Researcher: The target is a bacterial mitomycin resistance protein: MRKHQRYIQGVVVRLTDIPNVGKRVARDLEIIGIKDPEMLKGKDPLDLYERVCTETRVKQDACLLDVFMAVVDYVNGAPARPWWYYTPERKRSYQLLDET

The starting nanobody, numbered sequentially, is: EVQLVESGGGLVQPGGSLRLSCAASGFTISSYAMAWFRQAPGKEREGVSGIVIIGGITYYADSVKGRFTISSDNAKNTVYLQMNSLRPEDTAVYYCARSIDDGGYFSGGDDDYYWGKGTLVTVSS

Co-folded model of the target and the binder:
Amino acid sequence: MRKHQRYIQGVVVRLTDIPNVGKRVARDLEIIGIKDPEMLKGKDPLDLYERVCTETRVKQDACLLDVFMAVVDYVNGAPARPWWYYTPERKRSYQLLDET
Amino acid sequence: EVQLVESGGGLVQPGGSLRLSCAASGFTISSYAMAWFRQAPGKEREGVSGIVIIGGITYYADSVKGRFTISSDNAKNTVYLQMNSLRPEDTAVYYCARSIDDGGYFSGGDDDYYWGKGTLVTVSS
Repeated sequence: MRKHQRYIQGVVVRLTDIPNVGKRVARDLEIIGIKDPEMLKGKDPLDLYERVCTETRVKQDACLLDVFMAVVDYVNGAPARPWWYYTPERKRSYQLLDET
Repeated sequence: EVQLVESGGGLVQPGGSLRLSCAASGFTISSYAMAWFRQAPGKEREGVSGIVIIGGITYYADSVKGRFTISSDNAKNTVYLQMNSLRPEDTAVYYCARSIDDGGYFSGGDDDYYWGKGTLVTVSS
């Protein structure tokens, strides 16, 4: 199976095989104890975001929450979508995170 | 050095069309996810369209779907955005972007991209 097939067919073995997850986001997930894609099923994107903020002691960019919304949707069976597809929903649902 | 140079912006009437180009240097576009973002005055930068070039997989924001088409010419190392049926709300500076990470579809956050300088698109009567 070609590399790009893994992006579109949902063949996900490593964290970086998940759409929207590069090396930086994978590192953030590892910091909060998420080591493989199976561990993301049923997780709450806001909880993942807040845990990263807590463990790094940094208020992360709100776009990281967009990424976690995309990632959790994907592992729960939704089509792959770029993280920025979720920004409008994040702003509606989590308005306090836009205040820095 | 990674460089992204956008061109093709300008003034156009509502209902008109423009084609934006993003000439890339310092890397091969087929190895990365490429995207167009836009920023209107007083607003946050927003994603418009994306492409994973090897697979020809494309994405669009709901607000532009059916009107905009992203494509690439790998021989020219260039990504395009064909913008049709333009509306005043499409007025913005359009930026070409490449993810910093080579392992993901798209990375999160503005700091996860290399950005071009932008090209201004104005849609006005």

Modeller: All structures here are computed, so every binding effect is a prediction rather than a measurement.

Researcher: In the binder's CDR3, Asp102 has no steady contact and Phe106 rests on target Pro82. Do p.Asp102Asn and p.Phe106Gln cost us binding?

Modeller: Yes, a loss is predicted, with no reliable pose. Polar glutamine may replace a ring against proline poorly, though either swap could be responsible.

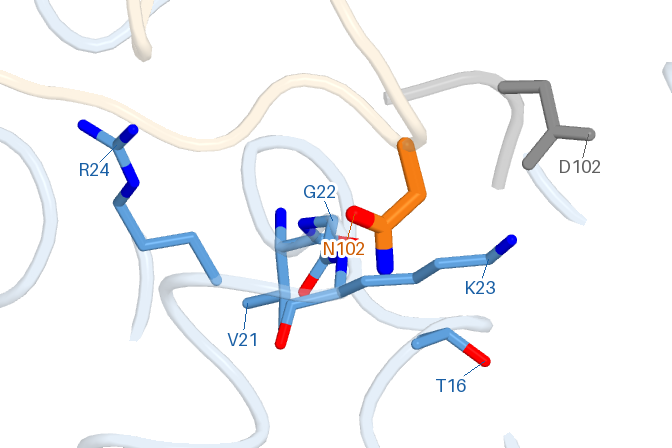
The p.Asp102Asn swap overlaid on the parent pose near target Gly22, Lys23 and Arg24, with the old side chain gray, the new orange and the target blue. Only one of the repeated predictions is pictured each time, with dashes for its possible hydrogen bonds; a bond that most other predictions lack is treated as absent in the text.

Researcher: CDR2 Tyr59 lies against target Arg81, Pro82 and Trp84, while CDR3 Tyr113 touches and hydrogen-bonds target Trp83. With p.Tyr59Gly and p.Tyr113Phe, does the binder attach better?

Modeller: No, less well in the prediction, and its placement is uncertain. Losing a ring, a hydroxyl or both could explain it.

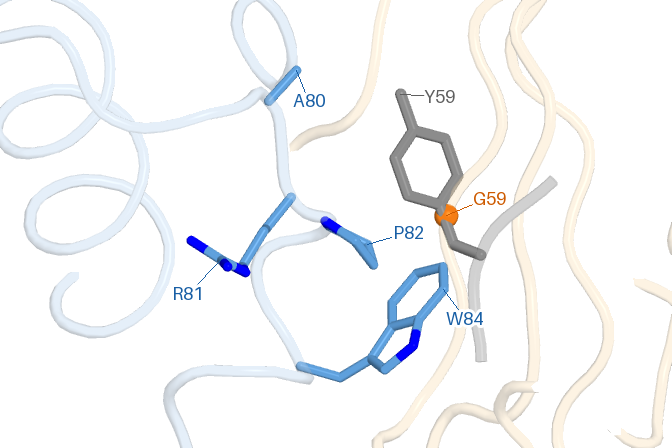
The p.Tyr59Gly swap beside target Arg81, Pro82 and Trp84.

Researcher: CDR2 Gly55 has no steady partner, and CDR3 Ser107's backbone hydrogen-bonds target Trp83. Should p.Gly55Tyr with p.Ser107Ile increase affinity?

Modeller: No change is expected. Tyr55 reaches target His4 and Ile8, and Ile107 keeps the backbone bond. Binder Phe106 gains target Asn20, but binder Tyr105 loses target Pro19 and Ala80, perhaps cancelling the gains.

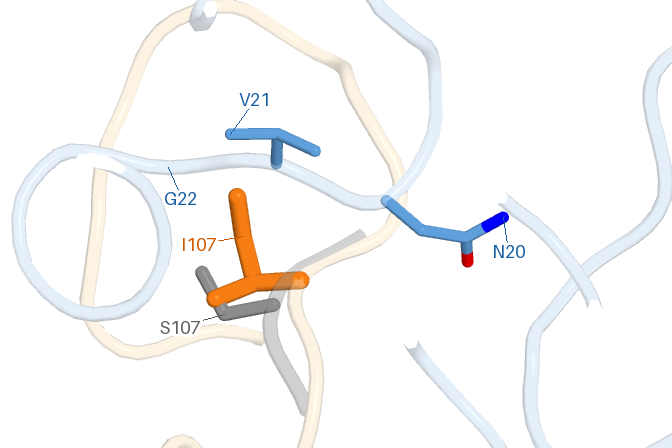
The p.Ser107Ile swap near target Asn20, Val21 and Gly22.

Researcher: What is the net effect of p.Tyr59Trp, at the ring against target Pro82, plus p.Gly103Gln, where CDR3 grazes target Tyr7?

Modeller: A predicted loss, without a dependable pose. Tryptophan may be too large here, or glutamine may disturb the loop.

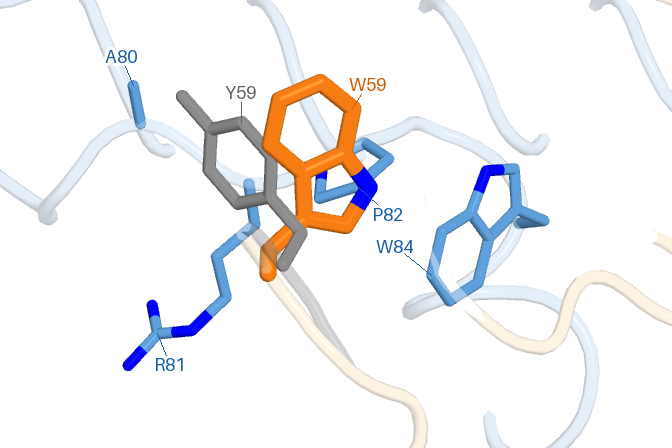
The p.Tyr59Trp swap overlaid on the parent pose by target Arg81, Pro82 and Trp84.

Researcher: CDR3 Asp101 touches target Gly22 and hydrogen-bonds target Lys23's backbone, while Asp102 has no firm partner. Do p.Asp101Thr and p.Asp102Glu cost anything?

Modeller: Yes, computed binding falls and no clear pose emerges. Threonine may not reproduce aspartate's hydrogen bond.

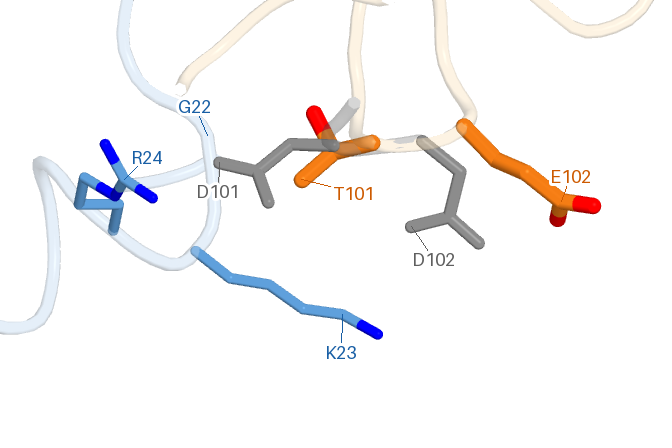
The p.Asp101Thr and p.Asp102Glu swaps overlaid on the parent pose near target Gly22, Lys23 and Arg24.

Researcher: Does attachment improve with p.Gly103Tyr, near target Tyr7, and p.Tyr113Ile, at the ring bonded to target Trp83?

Modeller: No, it is predicted to weaken, with the pose unresolved. Isoleucine has neither ring nor hydroxyl, and Tyr103 might crowd the loop.

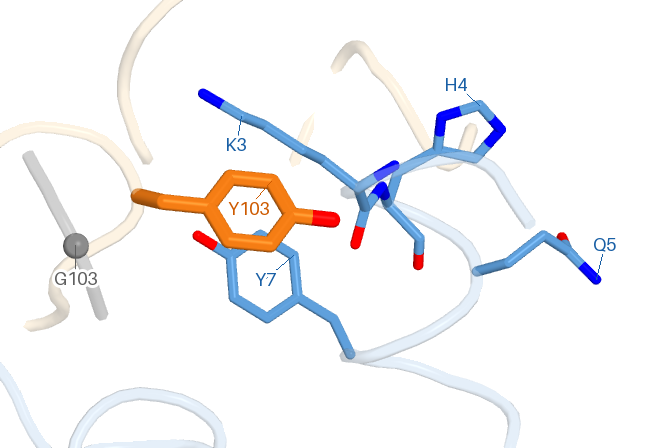
The p.Gly103Tyr swap overlaid on the parent pose near target Lys3, His4 and Tyr7.

Researcher: CDR2 Gly50 only brushes target Trp84, as Gly103 does target Tyr7. Should p.Gly50Lys with p.Gly103Asn raise affinity?

Modeller: No, a decrease is expected. There is no trustworthy pose to explain it, though a long, charged lysine may fit badly beside tryptophan.

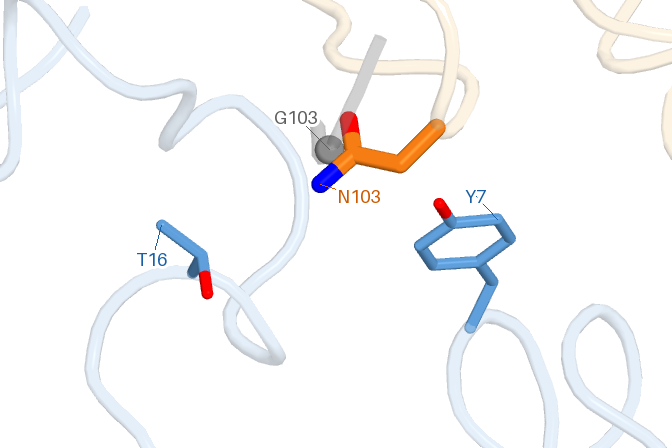
The p.Gly103Asn swap overlaid on the parent pose near target Tyr7 and Thr16.

Researcher: What is the net effect of p.Asp101Tyr and p.Gly103Arg, at the contacts with target Lys23's backbone and Tyr7?

Modeller: A modelled loss, with no settled pose. Removing an acid and adding a base plausibly suits this lysine- and arginine-rich surface poorly.

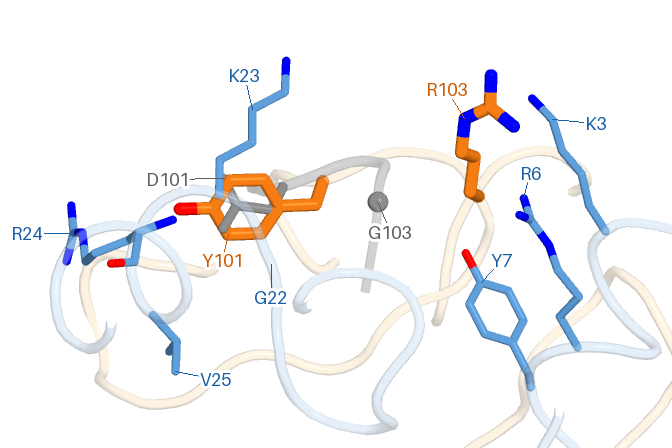
The p.Asp101Tyr and p.Gly103Arg swaps overlaid on the parent pose near target Lys3, Tyr7, Lys23 and Arg24.

Researcher: Tyr59 covers target Pro82, and CDR3 Gly108 skims target Asn20, Val25, Val67 and Trp83. Do p.Tyr59Thr and p.Gly108Ala cost binding?

Modeller: Yes, in the prediction, and the pose is doubtful. Every replacement of Tyr59 so far accompanies a loss, suggesting tyrosine fits best, although none is tested alone.

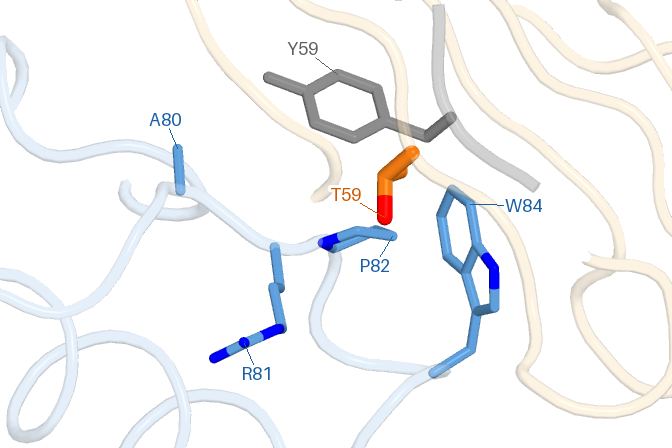
The p.Tyr59Thr swap beside target Arg81, Pro82 and Trp84.

Researcher: CDR1 Ser31 has no steady contact, and CDR3 Asp110 grazes target Asp61. With p.Ser31Asp and p.Asp110Phe, does the binder attach better?

Modeller: Yes, far better in the prediction, and this mutant becomes the parent sequence. Asp31's backbone hydrogen-bonds target His4, and Phe110 settles against target Trp83. Trading an acid near another acid for aromatic packing probably helps, though the swaps are not separated.

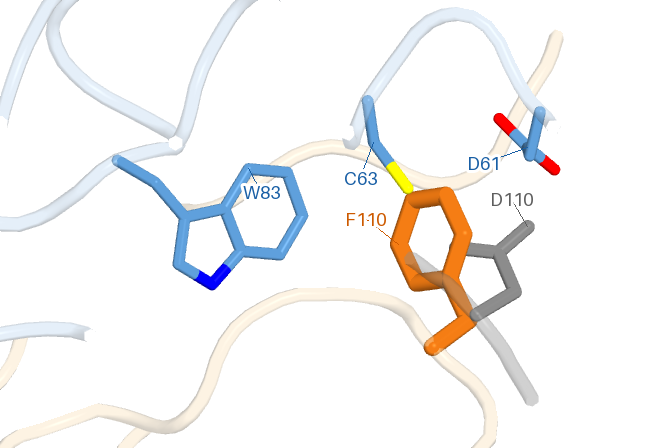
The p.Asp110Phe swap beside target Asp61, Cys63 and Trp83.

Researcher: Asp31 has that bond, and Phe106 now touches target Pro82 while its backbone bonds target Trp83. Should p.Asp31Gly with p.Phe106Trp increase affinity?

Modeller: No change is expected, so neither carries forward. Gly31 loses the contact, while Trp106 keeps target Pro82 and adds packing and a backbone bond with target Asn20. Either the effects cancel or Asp31 matters little.

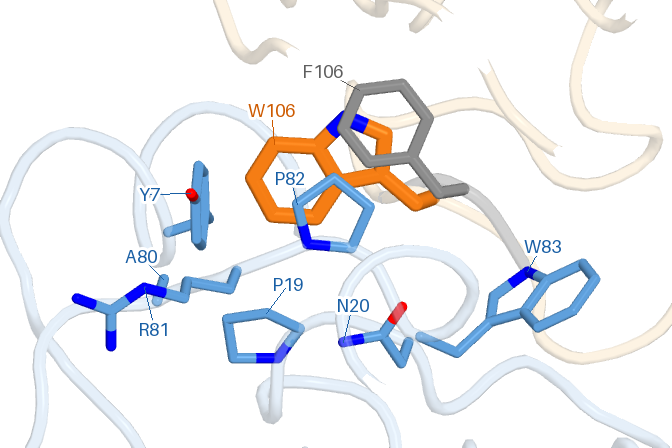
The p.Phe106Trp swap among target Pro19, Asn20, Pro82 and Trp83.

Researcher: Gly103 now skims target Lys3 and Thr16. CDR3 Tyr105 hydrogen-bonds target Tyr7 and contacts it, Pro19 and Ala80. What is the net effect of p.Gly103Asp and p.Tyr105Leu?

Modeller: None is predicted, so the parent sequence stays. Asp103 touches target Lys3 and bonds it through its own backbone, and binder Ile54 gains target Gln5. That may offset Leu105 keeping only its packing on target Tyr7 and Pro19.

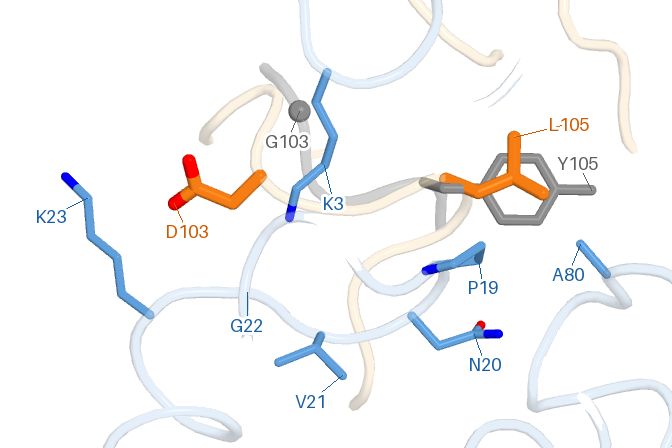
The p.Tyr105Leu and p.Gly103Asp swaps near target Lys3, Pro19 and Ala80.

Researcher: Phe106 sits on target Pro82, and both its backbone and Tyr113 hydrogen-bond target Trp83. Do p.Phe106Tyr and p.Tyr113Phe cost anything?

Modeller: Yes, a large loss is predicted. Both rings keep their packing, and Tyr106's backbone bonds target Asn20, but both bonds to target Trp83 vanish. Since tryptophan is tolerated at 106 without that backbone bond, Tyr113's missing hydroxyl is a likely culprit.

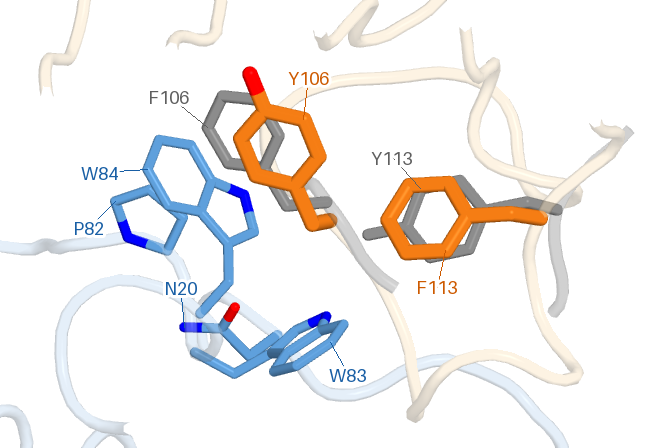
The p.Phe106Tyr and p.Tyr113Phe swaps by target Asn20, Pro82, Trp83 and Trp84.

Researcher: Does attachment improve with p.Gly103Asp, near target Lys3, and p.Ser107Phe, where the backbone bonds target Trp83?

Modeller: No, it is modelled as weaker. Asp103 touches target Lys3, and Phe107 keeps the bond while meeting target Val21 and Gly22. The contacts don't explain the loss, but Asp103 also appears in a neutral mutant, casting suspicion on the ring.

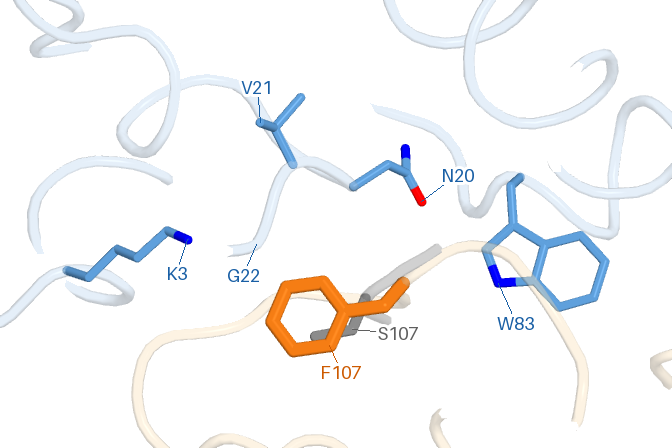
The p.Ser107Phe swap near target Asn20, Val21, Gly22 and Trp83.

Researcher: The backbones of Asp102 and Ser107 now bond target His4 and Trp83, respectively. Should p.Asp102His with p.Ser107Trp raise affinity?

Modeller: No, a large decrease is expected, with no credible pose. Position 107 may accommodate isoleucine but not aromatic rings, though His102 could contribute.

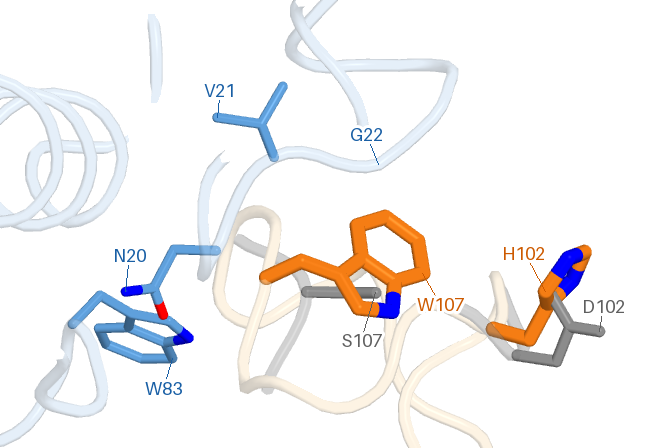
The p.Ser107Trp and p.Asp102His swaps, with target Asn20, Val21, Gly22 and Trp83.

Researcher: What is the net effect of p.Asp101Tyr and p.Phe106Asn, where the binder holds target Lys23's backbone and Pro82?

Modeller: A large predicted loss, and placement is uncertain. Asparagine offers proline little hydrophobic surface, and tyrosine probably cannot bond as aspartate does.

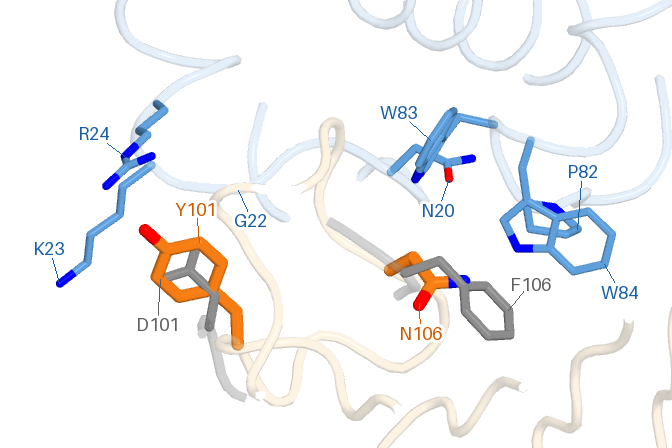
The p.Phe106Asn and p.Asp101Tyr swaps, with target Lys23, Pro82 and Trp83.

Researcher: In CDR1, Asp31's backbone bonds target His4 and Ala33 has no steady partner. Do p.Asp31Gln and p.Ala33Phe cost binding?

Modeller: No, a gain is predicted, making this the parent sequence. Gln31 has no steady contact, but Phe33 reaches target Pro82, and binder Phe106 spreads onto target Pro19, Asn20 and Ala80. This packing seems to outweigh the lost hydrogen bonds, including binder Gly108's to target Asn20. Binder Tyr113 now bonds target Trp84 instead of Trp83.

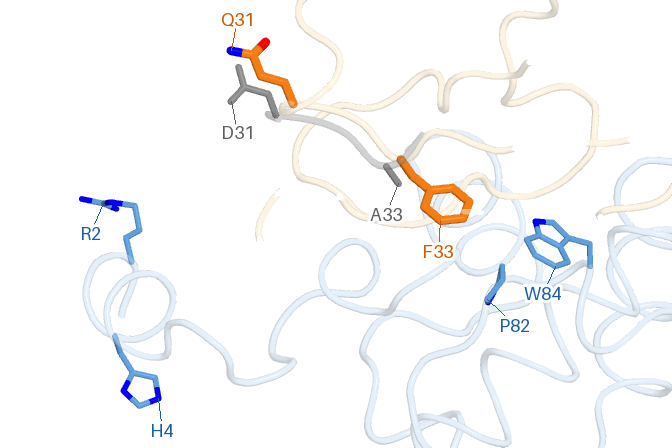
The p.Asp31Gln and p.Ala33Phe swaps near target His4, Pro82 and Trp84.

Researcher: Gly50 brushes target Trp84, and CDR3 Gly109 skims target Cys63, Val67 and Trp83. With p.Gly50Thr and p.Gly109Met, does the binder attach better?

Modeller: No, less well in the prediction. Thr50 adds little, and Met109 meets target Arg24. Binder Phe33 leaves target Pro82 for Tyr7, and binder Val52 and Ile54 reach target Ile8. Binder Phe106 and Tyr113 lose packing on target Ala80 and Trp83, respectively. The added bulk may displace better contacts.

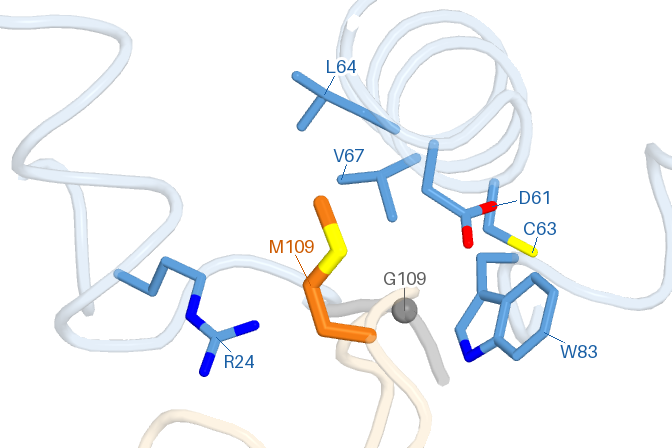
The p.Gly109Met swap near target Arg24, Cys63, Val67 and Trp83.

Researcher: Ser107 and Gly108 now only graze target Asn20 and Trp83, with Gly108 also near target Val25 and Val67. Should p.Ser107Gly with p.Gly108Asp increase affinity?

Modeller: No change is expected, so neither is kept. Gly107 stays marginal, while Asp108 forms a salt bridge with target Arg24, bonds target Gly22's backbone and touches target Val25. Binder Tyr59 gains target Tyr7 and Arg81, and binder Tyr113's bond returns to target Trp83. The cost of stripping water from a charge may cancel the benefit.

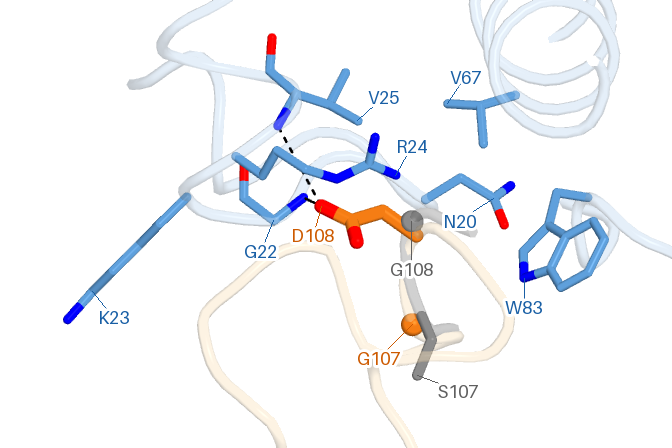
The p.Gly108Asp and p.Ser107Gly swaps near target Gly22, Arg24, Val25 and Trp83.

Researcher: Which design is best overall?

Modeller: The one carrying p.Ser31Gln, p.Ala33Phe and p.Asp110Phe: EVQLVESGGGLVQPGGSLRLSCAASGFTISQYFMAWFRQAPGKEREGVSGIVIIGGITYYADSVKGRFTISSDNAKNTVYLQMNSLRPEDTAVYYCARSIDDGGYFSGGFDDYYWGKGTLVTVSS

It is predicted to bind far better than the start, with moderate confidence in its interface.

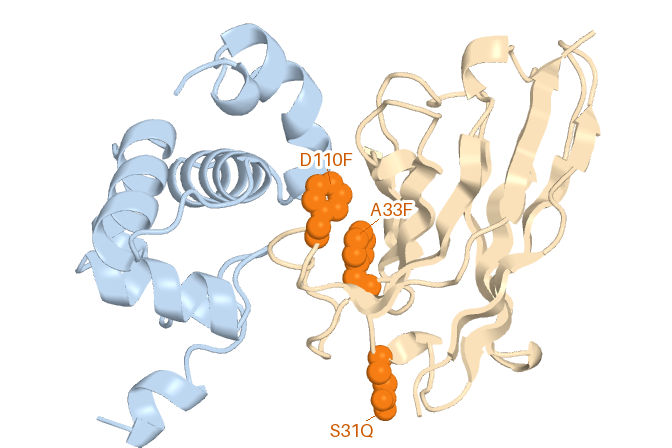
The final complex, with the target pale blue, the binder pale orange and changed side chains as orange spheres.

Researcher: What does this target want from a binder?

Modeller: The predictions favor aromatic rings around target Pro82, Trp83 and Trp84. Binder Phe33, Tyr59 and Phe106 gather on the proline, Phe110 covers target Cys63 and Trp83, and framework Phe37 meets both tryptophans. Binder Tyr113 adds packing and a hydroxyl that appears worth keeping. Binder acids complete the interface, with Glu44 pairing with target Lys91 and Asp112 with target Arg24.

They disfavor replacing binder Tyr59, Asp101 or Tyr113, putting polar amides at 106 or aromatics at 107, and enlarging Gly50. Because the swaps come in pairs, each of these preferences remains an inference.